Designing a minibinder for a bacterial NYN domain-containing protein

The target is a bacterial NYN domain-containing protein: MARFFPRVNKEAVPSMVFVDGENLAVRYGNLLRSKSESAPTHVIYEPGVYVWSTGLNNICYWNGVIRRHYYTSVGGDAAKITETIDMLKAAGIQAPNVFKKTKNKGSKRVDISLATDMLTHAARKNYEIAVLVAGDEDYVPLVEAVKGEGRRVVLWFVSDGLSPSLKRAADFFAPLDEVLLSPNIDPGWK

The starting binder, and first template, is: MSIPEKLKDLFDNIQQYLIDNPVSKLSEEEREEIKEEIEELMEEAKKHGLNHSFLAFFILSNFE

Co-folded model of the target and the binder:
Amino acid sequence: MARFFPRVNKEAVPSMVFVDGENLAVRYGNLLRSKSESAPTHVIYEPGVYVWSTGLNNICYWNGVIRRHYYTSVGGDAAKITETIDMLKAAGIQAPNVFKKTKNKGSKRVDISLATDMLTHAARKNYEIAVLVAGDEDYVPLVEAVKGEGRRVVLWFVSDGLSPSLKRAADFFAPLDEVLLSPNIDPGWK
Amino acid sequence: MSIPEKLKDLFDNIQQYLIDNPVSKLSEEEREEIKEEIEELMEEAKKHGLNHSFLAFFILSNFE
């Protein structure tokens, strides 16, 4: 059957990934509980801190991923921060941003740091596509601002707890549920 | 190119097309053609023992 879709230049689309790791991990934990499941072995998971899988690194249908930025906060000492950074790097995250959780400050630093980086890189034209991994409607103004810089926004999140207004603001949406719940990554991913 | 790589490339091409051409602006005929293409790719993947359902879900979730 002839394809009506134009062929995409596989090296051509510079992209950056921006992950609200704390929010994703909390929502993933809720998803696991609602389905009475546990995280599969290919998924790195620490409740309230991070969730990721190298399967997500392979879903990117463009070969121009410049950097994956991951934002989260942890309690504990410097050793815990180092461990968290190491786990994220081992999972293919080039730019882990791990903040020390103090009383009320951790979550605000995650949101502000993500938004600042995503918009700054957009304004500097360092990417054409942003992959935002977040579910909170508070990101709608960020998405609109990045689109206003002439960039595209792809939204990834688990389907439960996703803001409908955030989904509508994005240019494309992909649910992470099957990747993060499936017991195995199909070899065809590589 | 291996069969798994070829199938992933075809799914990726559809995803990139829809990033540039939002589903809300597609005709009903175009939407049905894309859905049929995805179903054909899923069947082909199944014949080779491959699970590309994640990529199918990524695309189909935009169609409501």

All structures and effects described here come from computation and remain experimentally unverified.

Binder Leu18 rests against target Phe172, while Glu33 and Leu41 make no lasting contact. Is this binder improved by Leu18→Asn + Glu33→Lys + Leu41→Ile? It appears not; predicted binding worsens. The variant has no reliable placement on the target. Polar asparagine may be a poor partner for the phenyl ring.

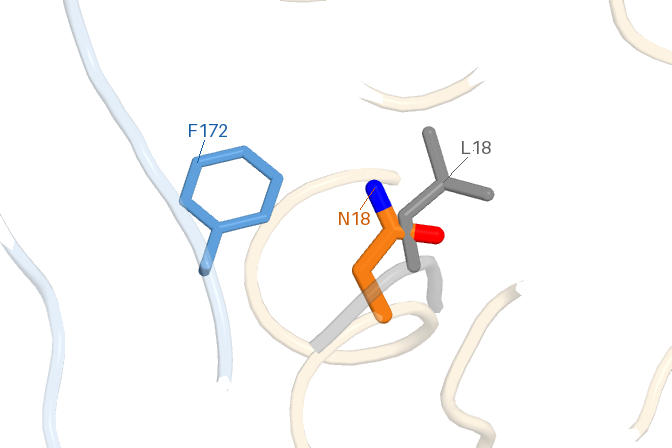
Leu18→Asn beside target Phe172, with the old side chain gray, the new one orange and target residues blue. Each close-up shows one of several predicted models, with close polar atoms joined by dashes; the text counts only contacts that most of the models share.

Binder Lys8 grazes target Asn58, Ile59, Tyr61 and Trp189, and Ser61 lies against target Phe173 and Pro175. How does Lys8→Phe + Ser61→Trp affect binding? Unfavourably: modelled binding suffers. No clear binding mode emerges, perhaps because tryptophan cannot fit where a small serine sat.

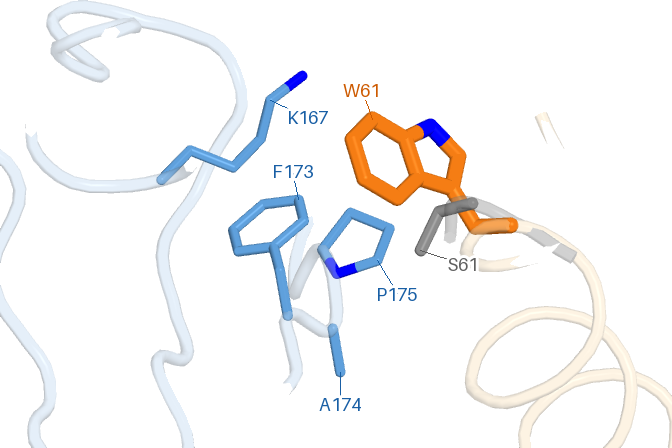
Ser61→Trp with target Lys167, Phe173, Ala174 and Pro175.

Besides the light contacts of Lys8, the template sets Tyr17 against target Phe4, Phe5 and Pro6, and Phe57 against target Glu178. Any binding penalty from Lys8→Arg + Tyr17→Asn + Phe57→Met? Yes, a penalty is predicted. The variant's position is uncertain, and losing the tyrosine ring from a nonpolar patch is a plausible cause.

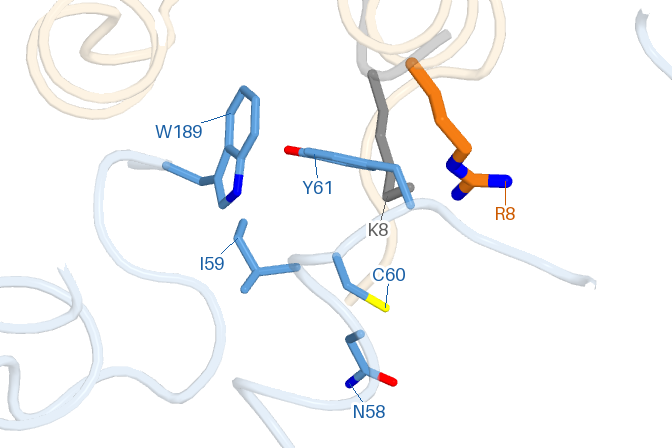
Lys8→Arg with target Asn58, Ile59, Tyr61 and Trp189.

Binder Gln15 touches target Phe172, Phe54 meets target Glu178, Val179 and Ser182, and Ile38 has no regular partner. Does the Gln15→Ile + Ile38→Thr + Phe54→Leu variant lose affinity? No, it gains a great deal of predicted affinity and becomes the template. Ile15 reaches target Tyr61 as well as Phe172, while Leu54 keeps target Glu178 and Val179 and trades Ser182 for Trp189. Thr38 stays clear of the target. Nonpolar side chains meeting aromatic rings probably help, though no single change can take the credit.

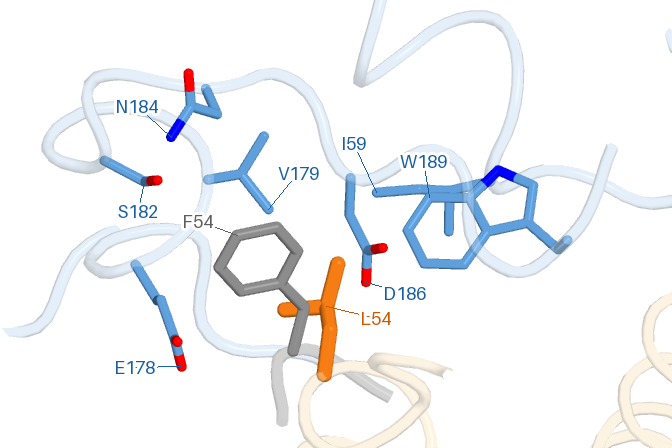
Phe54→Leu with target Ile59, Glu178, Val179, Ser182 and Trp189.

In this template, Leu18 touches target Phe172, Glu30 touches target Phe4, and Phe58 sits on target Ile59, Ala174 and Pro175. Might Leu18→Arg + Glu30→Gly + Phe58→Tyr make this a weaker binder? Yes, a far weaker one in the model. No dependable complex is found. A charge and a hydroxyl are brought to nonpolar contacts, and glycine may loosen the binder's second helix; any of these could be responsible.

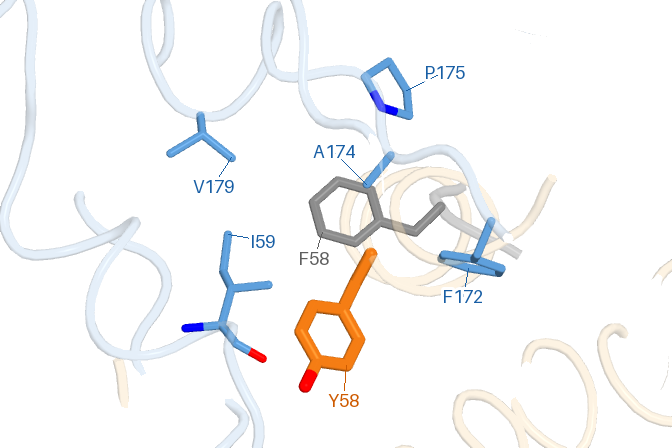
Phe58→Tyr, laid onto the template's pose, with target Ile59, Ala174, Pro175 and Val179.

Binder Tyr17 covers target Phe4 and Phe5, Ile59 only brushes target Phe172, and Glu40 has no stable contact. Does Tyr17→Arg + Glu40→Asp + Ile59→Ser make this binder stickier? No, it is predicted to be much less sticky. Its placement is again unresolved. Arginine may substitute poorly for the ring, and serine could weaken the binder's own core.

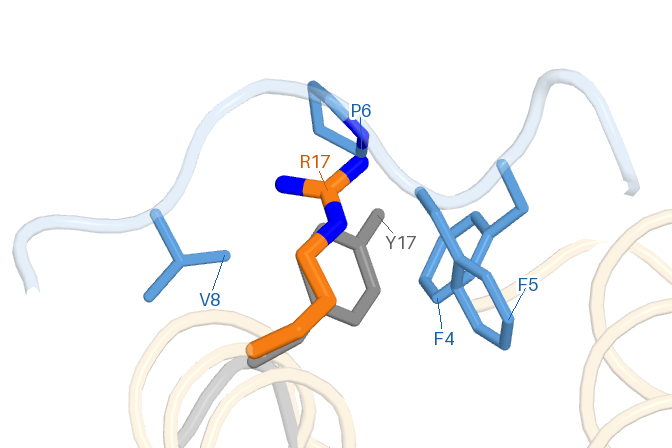
Tyr17→Arg with target Phe4, Phe5, Pro6 and Val8.

Binder Ile14 leans on target Phe5, and Leu54 on target Glu178, Val179 and Trp189. Is the binder improved by Ile14→Trp + Leu54→Ser? It appears not; predicted binding worsens sharply. Trp14 finds no lasting partner. Ser54 makes a backbone hydrogen bond with target Glu178 and still touches Trp189, but loses Val179. Binder Tyr17 and Ile34 also let go of target Phe4. One hydrogen bond seems poor compensation for this much lost packing.

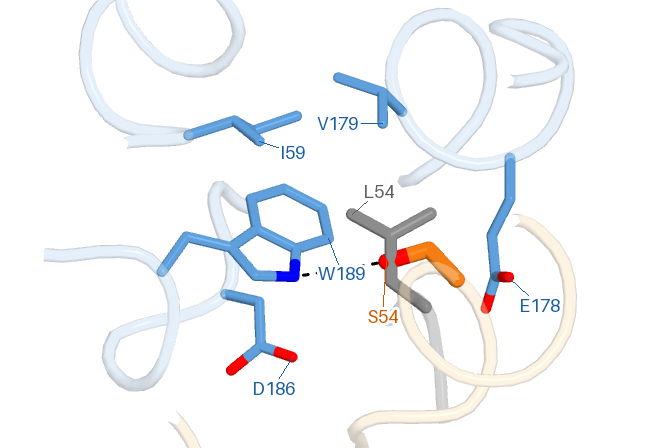
Leu54→Ser with target Ile59, Glu178, Val179 and Trp189.

Binder Ile19 nestles against target Arg152, Val154 and Phe172, and Glu37 hydrogen-bonds to the backbone of target Ala2. What is the effect of Ile19→Leu + Glu37→Asp? Strongly unfavourable: computed binding suffers badly. Leu19 retains only target Phe172, the shorter Asp37 touches target Met1 in place of the hydrogen bond, and binder Pro22 leaves target Asp171. Leucine is as large as isoleucine but branches farther out, so shape may matter here as much as greasiness.

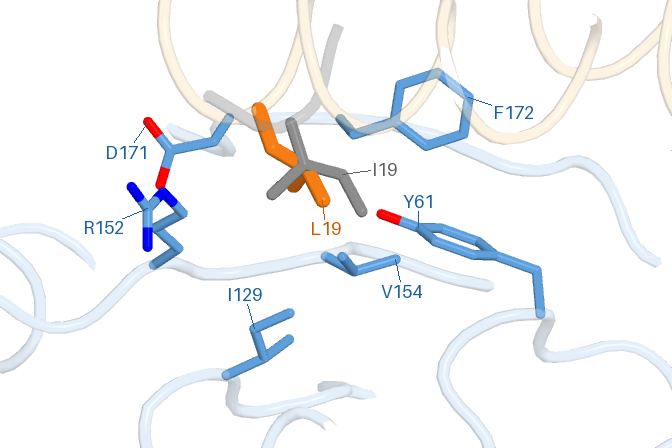
Ile19→Leu with target Arg152, Val154, Asp171 and Phe172.

Near Ile19 and its three target partners, binder Gln16 skims target Val13 and Ile129, and Asp20 makes a backbone hydrogen bond with target Arg152. Any penalty from Gln16→Thr + Ile19→Gly + Asp20→Leu? Yes, a large predicted penalty. The model cannot place this variant with confidence. Glycine removes a well-fitted side chain and favours helices poorly, while leucine removes a negative charge near the target's arginine.

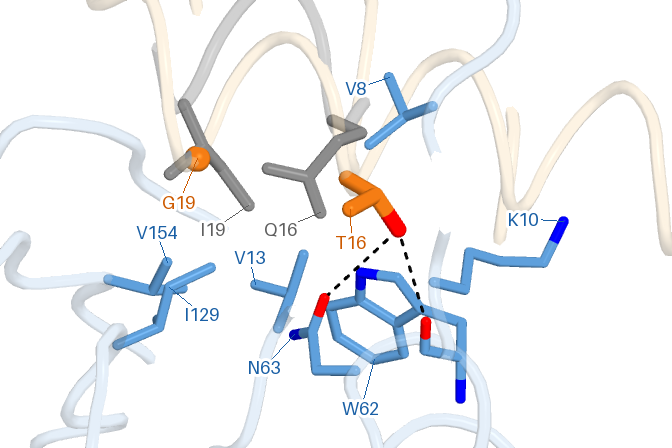
Ile19→Gly and Gln16→Thr with target Val13, Trp62, Ile129 and Val154.

Binder Tyr17 lies on target Phe4 and Phe5, and His52 hydrogen-bonds to the backbone of target Gly188. Binder Asn62 touches target Phe172 and Phe173, hydrogen-bonding to the latter's backbone. Does the Tyr17→Leu + His52→Thr + Asn62→Trp variant lose affinity? Yes, much of its predicted affinity is lost. No convincing arrangement emerges. Bulky tryptophan probably cannot reproduce the asparagine's hydrogen bond, and position 17 loses its ring once more.

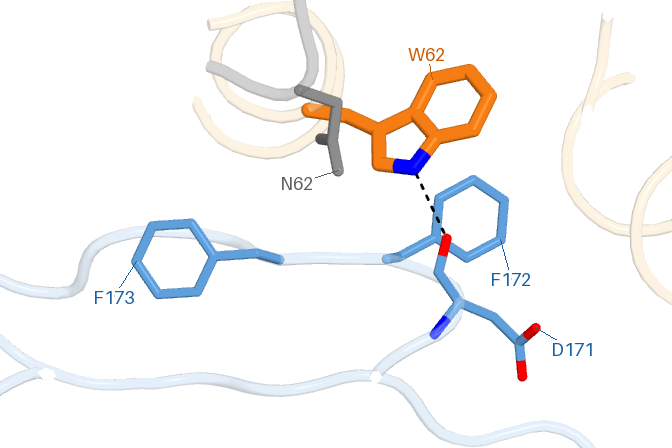
Asn62→Trp with target Asp171, Phe172 and Phe173.

Binder Leu10 grazes target Ala2 and Arg7, Ile14 contacts target Phe5, and Leu55 contacts target Trp189. Would Leu10→Tyr + Ile14→Leu + Leu55→Val make a weaker binder? Yes, it is expected to be weaker. Tyr10 reaches target Pro6, but Leu14 shifts to target Phe4, and binder Tyr17 and Ile34 also lose target Phe5. The shorter Val55 no longer holds target Trp189. Uncovering these two rings probably outweighs the new contacts.

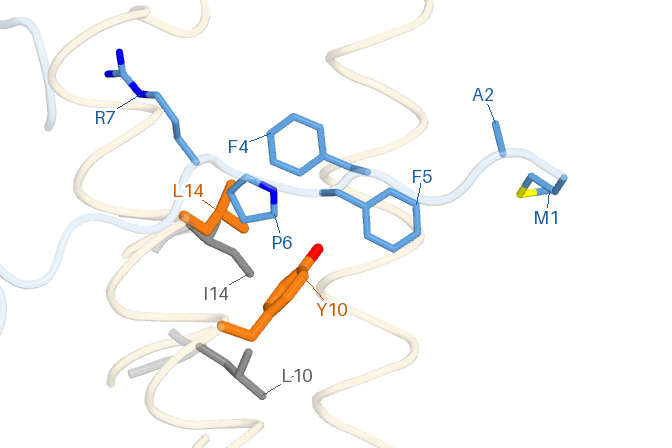
Leu10→Tyr and Ile14→Leu with target Ala2, Phe4, Phe5, Pro6 and Arg7.

In the template, Lys8 rests on target Trp189 and Glu33 on target Phe4. Does Lys8→Tyr + Glu33→Gln make the binder stickier? No, it is about equally sticky in the model, and the template stays. Tyr8 only brushes target Asn58, Ile59 and Tyr61, while Gln33 keeps target Phe4. Both positions seem fairly tolerant, which suggests that Trp61 was the greater problem in the earlier variant carrying Phe8.

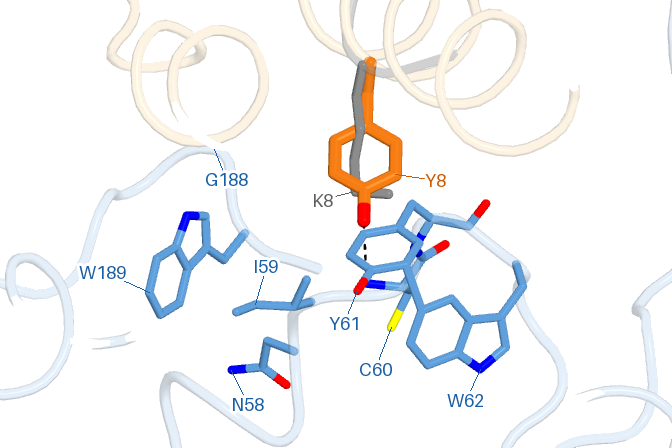
Lys8→Tyr with target Asn58, Ile59, Tyr61 and Trp189.

Binder Ile34 touches target Phe4 and Phe5, and Phe57 now lies against target Pro175. Is the binder improved by Ile34→Val + Phe57→Lys? It appears so; predicted binding improves, and this becomes the template. Val34 keeps only target Phe5, while Lys57 forms a salt bridge with target Glu178. The pairing of opposite charges is the likelier source of the gain, although it is not tested alone.

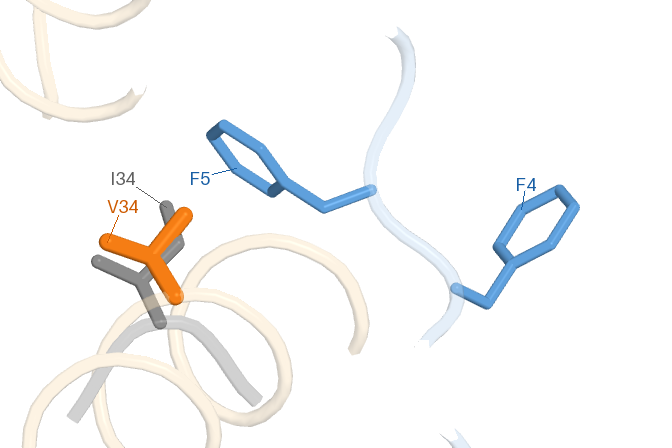
Ile34→Val with target Phe4 and Phe5.

Binder Gln16 touches target Val8, Asn51 skims target Pro187 and Gly188, and His52 hydrogen-bonds to the backbone of that glycine. How does Gln16→Met + Asn51→Asp + His52→Phe affect binding? Favourably: modelled binding improves, and all three changes enter the template. Met16 settles against target Trp62 and Phe52 against target Trp189, while Asp51 remains at the fringe. Covering tryptophan rings with nonpolar side chains plausibly repays the lost hydrogen bond.

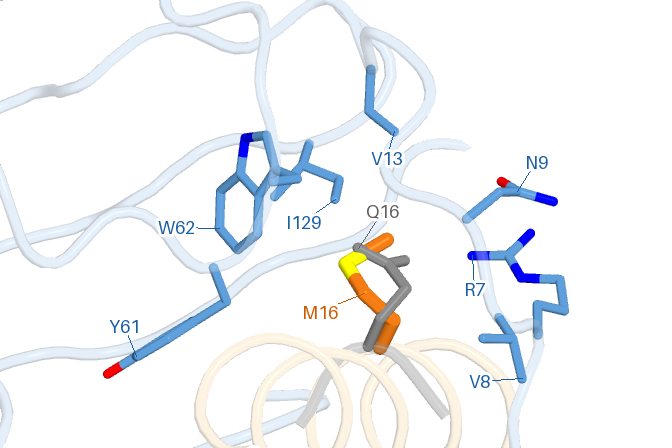
Gln16→Met with target Val8, Val13, Tyr61 and Trp62.

Binder Phe58 sits among target Ile59, Tyr61, Ala174 and Pro175, while Glu30 now has no lasting contact. Any penalty from Glu30→Asp + Phe58→Tyr? Yes, a heavy one is predicted, so the template is kept. Tyr58 has the same partners, Asp30 has none, and binder Leu54 loses target Trp189. The contacts explain little of so large a drop. Burying a hydroxyl may be costly, but both variants with Tyr58 also replace Glu30 with a poorer helix former, so the cause remains open.

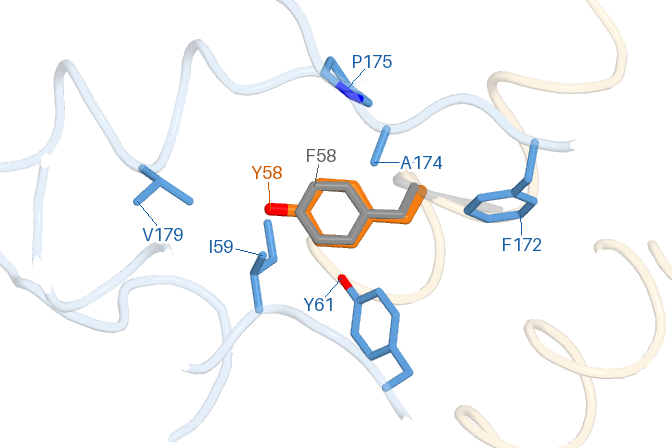
Phe58→Tyr with target Ile59, Tyr61, Ala174 and Pro175.

The best design, predicted to bind far better than the start, carries Gln15→Ile + Gln16→Met + Ile34→Val + Ile38→Thr + Asn51→Asp + His52→Phe + Phe54→Leu + Phe57→Lys: MSIPEKLKDLFDNIIMYLIDNPVSKLSEEEREEVKEETEELMEEAKKHGLDFSLLAKFILSNFE

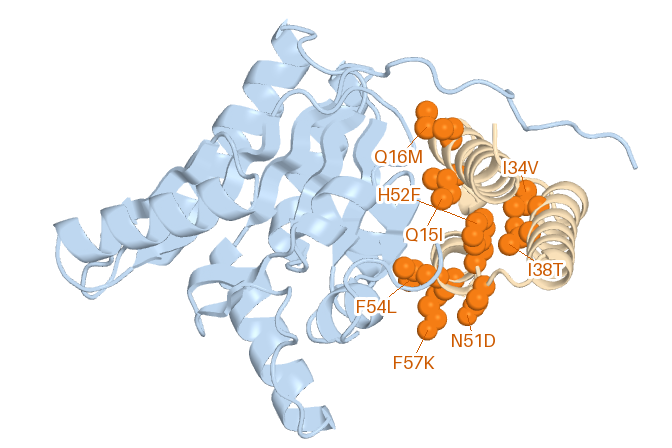
The final complex, with the target pale blue, the binder pale orange and side chains that differ from the start as orange spheres.

For this target, the predictions favour close nonpolar packing from the binder's first and third helices. In the first, Ile14 and aromatic Tyr17 cover the target's Phe4 and Phe5 patch, while Ile15, Met16, Leu18 and beta-branched Ile19 cover the surface around target Tyr61, Trp62, Val154 and Phe172. In the third, Phe58 sits between target Ile59 and Pro175, and Leu54 and Leu55 join the loop residue Phe52 on target Trp189.

The favoured polar residues have specific partners: binder Asp9 and Asp12 pair with target Lys10, Asp20 with target Arg152, Lys57 with target Glu178, and Asn62 with the backbone of target Phe173. The predictions argue against polar replacements at binder positions 17, 18, 54 and 58, bulky rings at 14, 61 and 62, and shortening 55. Even leucine in place of Ile14 or Ile19 looks risky. Every variant combines changes, so each preference for a single position is an inference.